# Nanobody substitutions against a Schizosaccharomyces GSKIP domain

A lone histidine lies among leucines and aromatic residues on the largely helical site studied here, part of a GSKIP domain-containing protein from Schizosaccharomyces. All structures and outcomes below are model predictions, and none was tested experimentally.

Target sequence: MSNQQYQIELENAYCEFRNGLKEMSKKEDYLKVVTNEQVEATLAWENGEWVWEEQQGEGEEVELKKRFPTCESALLTMSPSFQRWFHNQLASRLSSLAQ

Starting nanobody: DVQLVESGGGLVQAGGSLRLSCAASGFDEGNPFLYWGRQAPGKGREWVSGIIVVYNSTAYASSVKGRFTISRDNAKNTLYLQMNNLKPEDTALYYCVKVDLNSSSSSSPLALLIYWGQGTQVTVSS

Here is the predicted structure of the unmutated complex.
Amino acid sequence: MSNQQYQIELENAYCEFRNGLKEMSKKEDYLKVVTNEQVEATLAWENGEWVWEEQQGEGEEVELKKRFPTCESALLTMSPSFQRWFHNQLASRLSSLAQ
Amino acid sequence: DVQLVESGGGLVQAGGSLRLSCAASGFDEGNPFLYWGRQAPGKGREWVSGIIVVYNSTAYASSVKGRFTISRDNAKNTLYLQMNNLKPEDTALYYCVKVDLNSSSSSSPLALLIYWGQGTQVTVSS
């Protein structure tokens, strides 16, 4: 389904968050991500929600799909390294607003 | 309306301790992004510490690591900063900050709403 809003959501998330991940690739209908914890997953925007779906890793079973209200809430929940990166981004913005 | 009220500042000798509190009101659940900042006389604002509440994820500026501890009491919706081994360089107006990220359901996640408290003065004498 081609939806201009869908593509805008994917592009915004890619531009905002790619530097907090080991890899992030924008595909036609989803984002492919690899966290610094080596978790491989996809993020898709469906009906106003972000759907996180993990690629199954060796020896670990994870939930097939998880839903989040925002892209950053998915990344913050699923990646401790992204949490640290996100703190640094906000810290930088707060310091620049100081003057 | 979001309101942030800091308390616990004061005068303390170098090496001493203080605990700052920030009472938050005007929202229904814990803000996931809470911060302490400070502003020393004649300087710009400096980020001190932050917590992403739902993940209990904390971070600290290098100048305060190991001396300051951020925490939150979810039941009281209160943010704390425990400051130990205080130095004269820690003298500043300390303020809490709430950051709301705009909903990204229809547009950009870039917009930040930043709410500042009025601050509480910490003065560390040598």

Numbering is sequential along each chain, with no antibody scheme applied. The binder's CDR2 initially lay against that histidine, target His87, while CDR3 stretched from target Asn12 and Glu16 to Leu94. Each variant was built on, and compared with, the best design so far.

## T58N/A59T

T58N/A59T seemed to leave predicted affinity intact and was not retained. In CDR2, Asn58 lost threonine's marginal contact with target His87, while Thr59 packed against that ring as alanine had. The histidine exchanged a hydrogen bond with binder Ser57 for one with Tyr35, possibly an even trade.

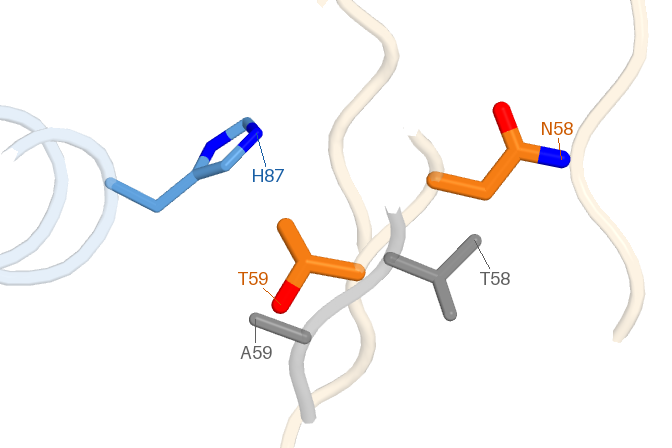
T58N/A59T beside target His87, with old side chains gray, new ones orange and target residues blue. In every panel, a dashed line is a polar contact in that particular model; a bond that most other predictions lack is treated as absent in the text.

## S105G/I114Y

What S105G/I114Y did, essentially, was leave modelled binding as it was, and it was set aside. CDR3 position 105 remained peripheral. Tyr114 rested on target Leu97 where isoleucine had met Leu94, which binder Trp47 now covered, so hydrophobic contact was apparently just redistributed.

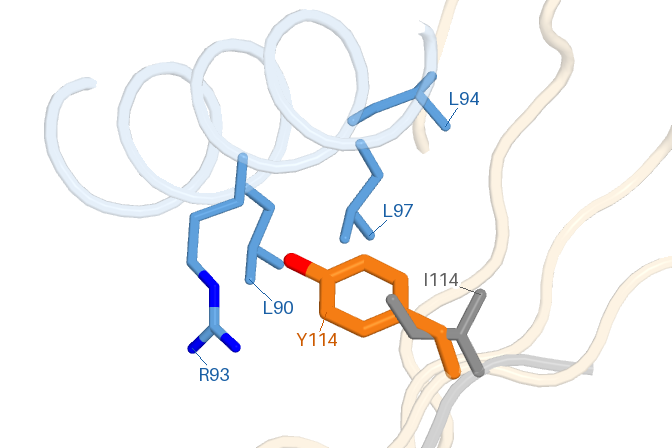
I114Y near target Leu90, Arg93, Leu94 and Leu97.

## Y55I/S57Y

Placed in the best design so far, Y55I/S57Y appeared unfavorable to predicted binding and was dropped. In CDR2, Tyr55 had hydrogen-bonded to target Thr77 and the Ser73 backbone, and Ser57 to Gln83 and His87. Tyrosine may be too bulky for position 57, but without a reliable pose neither substitution could be blamed.

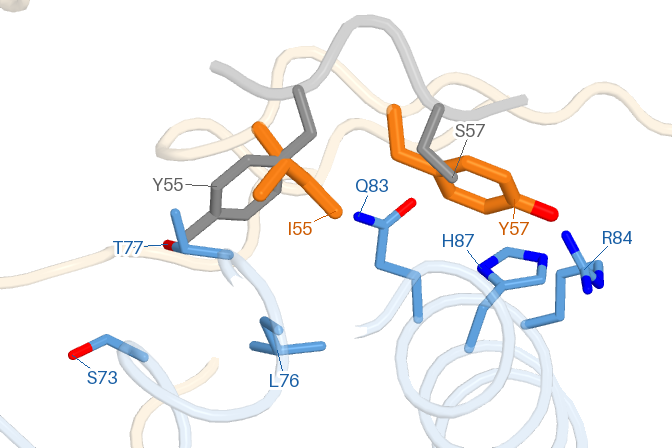
Y55I/S57Y with target Ser73, Leu76, Thr77, Gln83 and His87.

## Y55F/S105G

Y55F/S105G seemed to preserve computed affinity and was not adopted. Lacking a hydroxyl, binder Phe55 gave up tyrosine's hydrogen bonds but still packed against target Leu76 and Thr77, suggesting that those bonds were dispensable. Gly105 made no persistent contact.

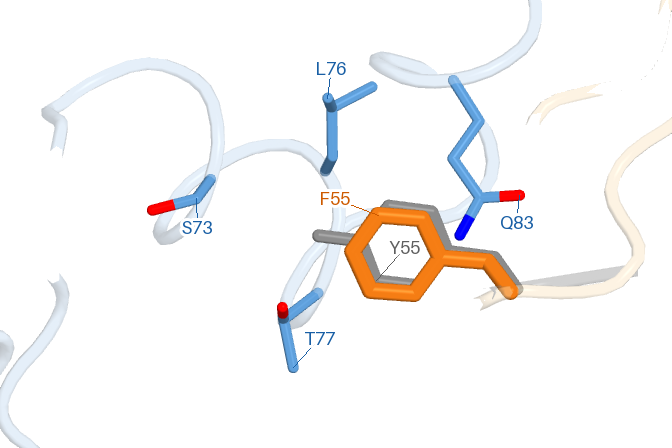
Y55F with target Ser73, Leu76, Thr77 and Gln83.

## Y55N/S107N

The effect of Y55N/S107N was to reduce predicted binding, and it was discarded. No dependable pose emerged. Polar asparagine probably replaced tyrosine poorly against target Leu76 and Thr77, although the change to CDR3 Ser107, which had grazed target Asn12, may have contributed.

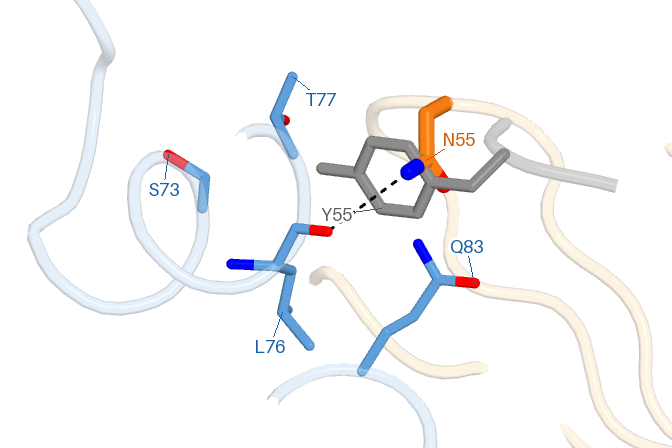
Y55N with target Ser73, Leu76, Thr77 and Gln83.

## Y55V/P109F

Y55V/P109F appeared favorable to modelled binding and became the best design so far. Val55 kept tyrosine's packing on target Leu76, Thr77 and Gln83 without its hydrogen bonds. In CDR3, Pro109 had rested on target Asn12, Glu16 and Phe17. Phenylalanine left Asn12 but reached Trp85, Phe86, Gln89 and Leu90, and its backbone hydrogen-bonded to Glu16 and Arg93. Filling this aromatic pocket plausibly drove the gain, though neither substitution was tested alone.

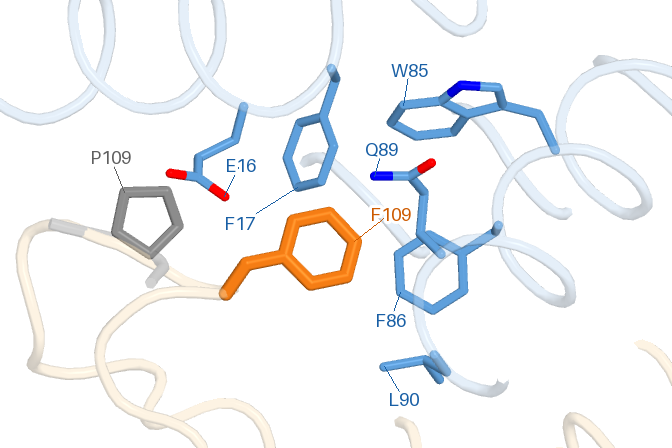
P109F, with the old binder laid onto the new pose, among target Glu16, Phe17, Trp85, Phe86, Gln89 and Leu90.

## I52L/S106D

I52L/S106D seemed to diminish predicted affinity and was rejected. CDR2 Leu52 met target Leu76, Phe86 and His87 just as isoleucine had, while CDR3 Asp106 lost serine's faint contact with Glu9. Repulsion from that glutamate is conceivable, but the contacts gave no clear explanation.

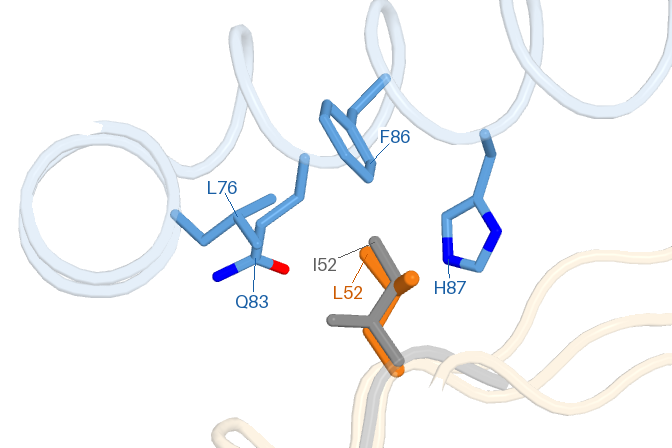
I52L with target Leu76, Gln83, Phe86 and His87.

## F33G/S107N

F33G/S107N left computed binding much as it was and was not kept. Gly33 forfeited the CDR1 ring's packing on target Leu76, Phe86 and Leu90, and Asn107 lost light contacts with Asn12 and Glu16. The contacts did not reveal why removing so much hydrophobic surface was tolerated.

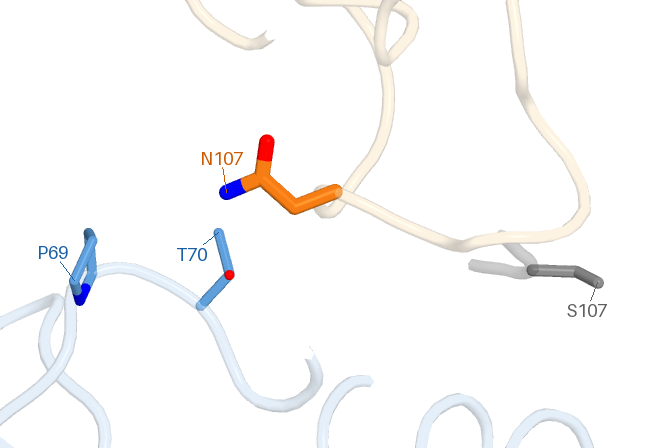
S107N, with the old binder laid onto the new pose, near target Pro69 and Thr70.

## S105G/L110K

In the best design so far, S105G/L110K appeared to favor predicted binding, and it was carried forward. Gly105 lost a faint contact with target Glu9, and Lys110, like leucine, only brushed Glu16 and Arg93. Nearby, however, the binder's Ser107 backbone gained a hydrogen bond to target Asn12, and Ser108 one to Glu16. Glycine's flexibility or lysine's charge may have helped CDR3 settle against this acidic helix.

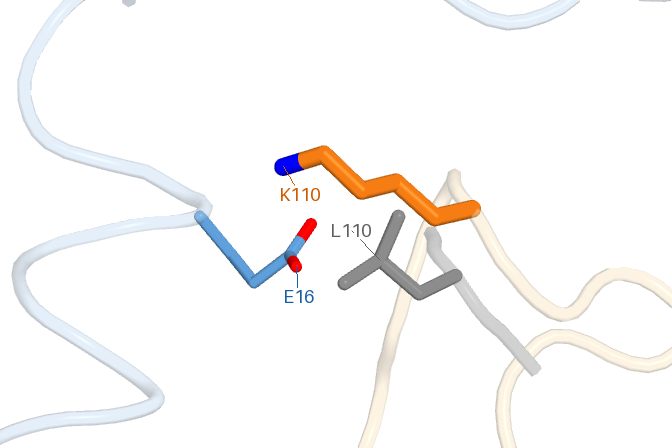
L110K beside target Glu16.

## Y35L/F109Y

Y35L/F109Y seemed to leave modelled affinity unchanged and was passed over. CDR1 Leu35 covered target Leu90 and Leu94 as tyrosine had. Tyr109 packed only on Glu16, perhaps because its hydroxyl suited the aromatic pocket poorly, and binder Ser107 and Ser108 lost their hydrogen bonds. Why these losses carried no evident cost was unclear.

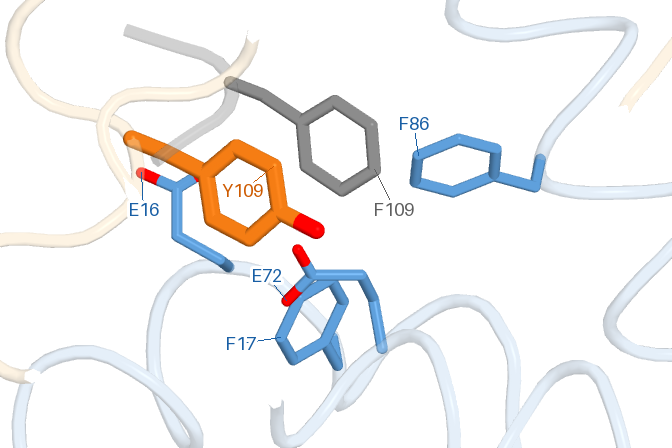
F109Y, with the old binder laid onto the new pose, near target Glu16, Phe17, Glu72 and Phe86.

## S57A/L112Q

What S57A/L112Q did was sharply reduce predicted binding, and it was discarded. Ala57 kept its backbone hydrogen bond to target His87 but lost serine's side-chain bonds to Gln83 and His87. CDR3 Gln112 still lay against target Arg93 but left Leu90. Losing either the polar anchor or the hydrophobic contact could account for the decline.

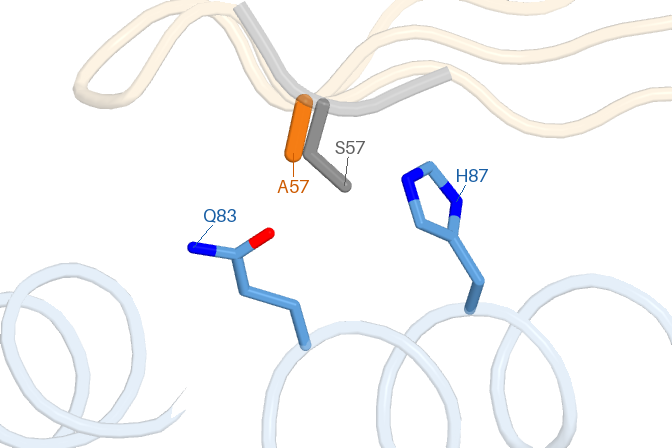
S57A with target Gln83 and His87.

## G30S/L101R

G30S/L101R appeared unfavorable to computed binding and was not retained. CDR1 position 30 had no stable target contact in either form. In CDR3, Leu101 had packed on target Glu72 and Phe86. Arginine formed a salt bridge with Glu72 but left Phe86, and binder Ser107 lost its own bond to Glu72. The charge pair apparently did not repay those losses.

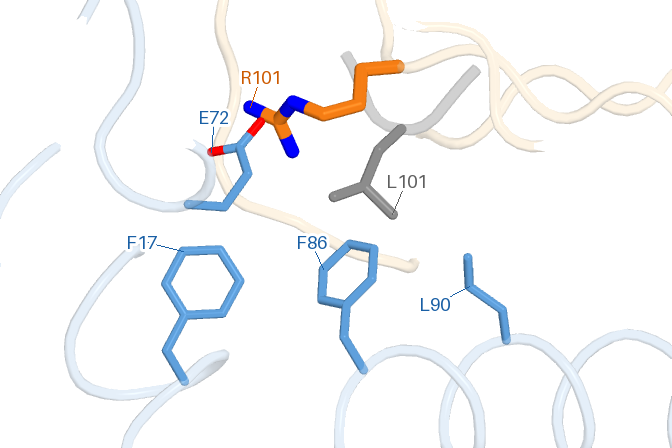
L101R with target Phe17, Glu72, Phe86 and Leu90.

## I52L/S106D in the S105G/L110K background

Here I52L/S106D seemed to diminish predicted affinity greatly and was again rejected. Leu52 lost isoleucine's contact with target Leu76, Asp106 no longer grazed Glu9 and Asn12, and binder Ser107 lost its backbone bond to Asn12. Altered branching at 52 or negative charge at 106 could underlie both declines.

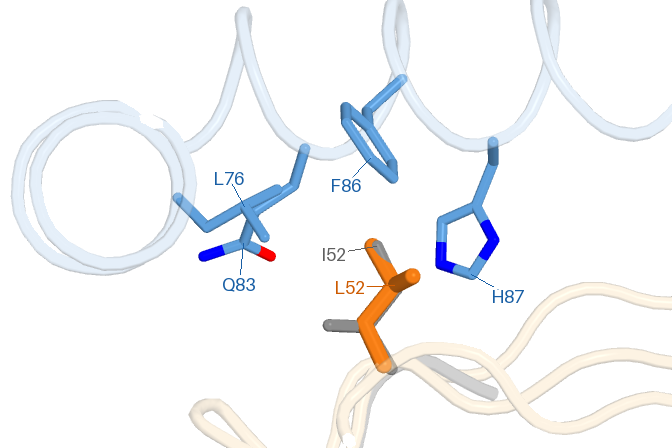
I52L with target Leu76, Gln83, Phe86 and His87.

## S106N/S107L

S106N/S107L lowered modelled binding and was dropped. Asn106 remained marginal. Leu107 kept serine's contact with target Phe17 and added Phe86, but gave up hydrogen bonds to Asn12 and Glu72, while binder Ser108 lost its bond to Glu16. In this loop conformation, the polar network seemed worth more than extra packing.

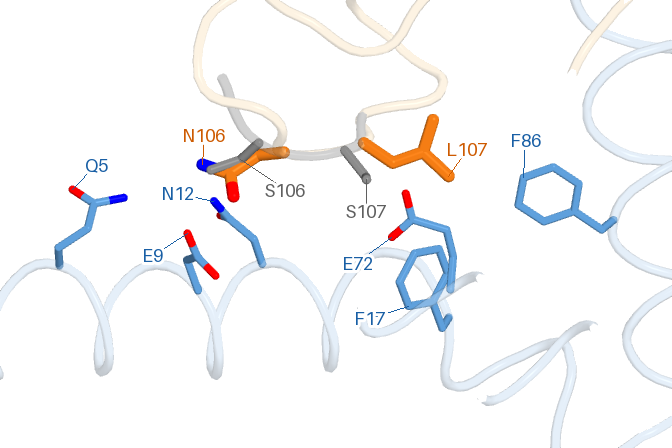
S106N/S107L with target Glu9, Asn12, Phe17, Glu72 and Phe86.

## Y35G/V54G

Y35G/V54G appeared favorable to predicted binding and became the best design so far. Gly35 surrendered tyrosine's packing on target Leu90 and Leu94, and CDR2 position 54 had no lasting contact before or after. Meanwhile, binder Val97 reached Leu94, and framework Trp47 gained a backbone hydrogen bond to target Ser95. Removing bulk may have let the target helix seat more snugly.

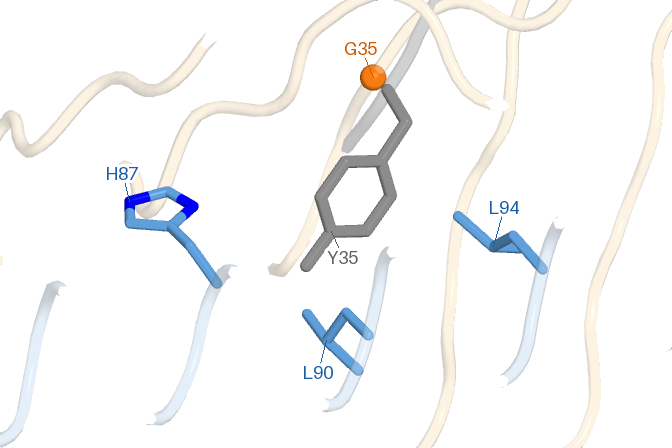
Y35G with target His87, Leu90 and Leu94.

## G50A/F109L

G50A/F109L seemed to weaken computed affinity severely and was discarded. CDR2 Ala50, like glycine, scarcely met target His87. Leu109 kept most of phenylalanine's pocket contacts but lost Leu90, and binder Trp47 lost its bond to Ser95. Leucine may have underfilled the pocket, or the added methyl may have disturbed the helix. The tolerance of Tyr109 cautions against blaming lost pocket contact alone.

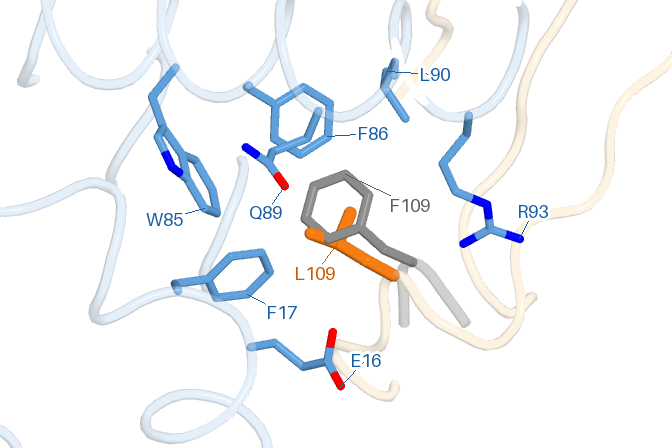
F109L among target Glu16, Phe17, Trp85, Phe86, Gln89, Leu90 and Arg93.

## T58S/L101Y

T58S/L101Y reduced predicted binding markedly and was rejected. Ser58 stayed marginal, and Tyr101 met target Glu72 and Phe86 as leucine had. However, binder Phe33 shifted from Leu76 and Phe86 to His87, and Trp47 left Leu94. The larger ring may have crowded its neighbors, since simply removing the Phe33 ring had earlier been tolerated.

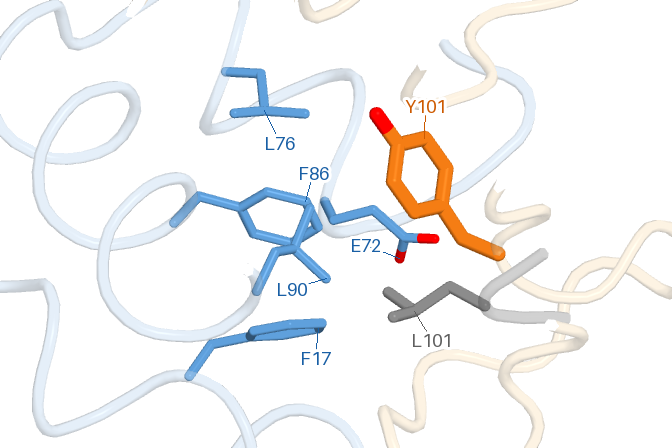
L101Y with target Phe17, Glu72, Leu76, Phe86 and Leu90.

## The resulting design and the target's preferences

The best design overall combined Y55V/P109F, S105G/L110K and Y35G/V54G. It was predicted to bind far better than the starting nanobody, through a confidently modelled interface.

Final sequence: DVQLVESGGGLVQAGGSLRLSCAASGFDEGNPFLGWGRQAPGKGREWVSGIIVGVNSTAYASSVKGRFTISRDNAKNTLYLQMNNLKPEDTALYYCVKVDLNSSGSSSFKALLIYWGQGTQVTVSS

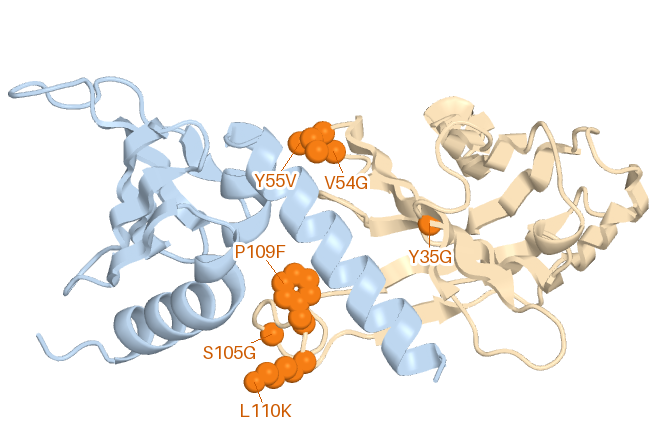
The final complex, with the target pale blue, the binder pale orange and side chains that differ from the start as orange spheres.

Because substitutions came in pairs, preferences at single positions remain inferences. The predictions favor hydrophobic cover along the target's helices: binder Phe109 among Phe17, Trp85, Phe86 and Leu90, Leu101 on Phe86, Ile52 on Leu76 and His87, and Trp47, Val97, Ile114 and Trp116 around Leu94. They also favor small polar anchors, with binder Ser57 bonding to target Gln83 and His87, Ser107 to Asn12 and Glu72, and Ser108 to Glu16. Binder position 55 accepted valine or an aromatic ring, while glycines at 35, 54 and 105 and lysine at 110 accompanied gains.

The predictions argue against replacing binder Ser57, placing arginine or tyrosine at 101, or combining Leu52 with Asp106. More tentatively, they disfavor asparagine or isoleucine at 55, alanine at 50, leucine at 107 or 109, and glutamine at 112.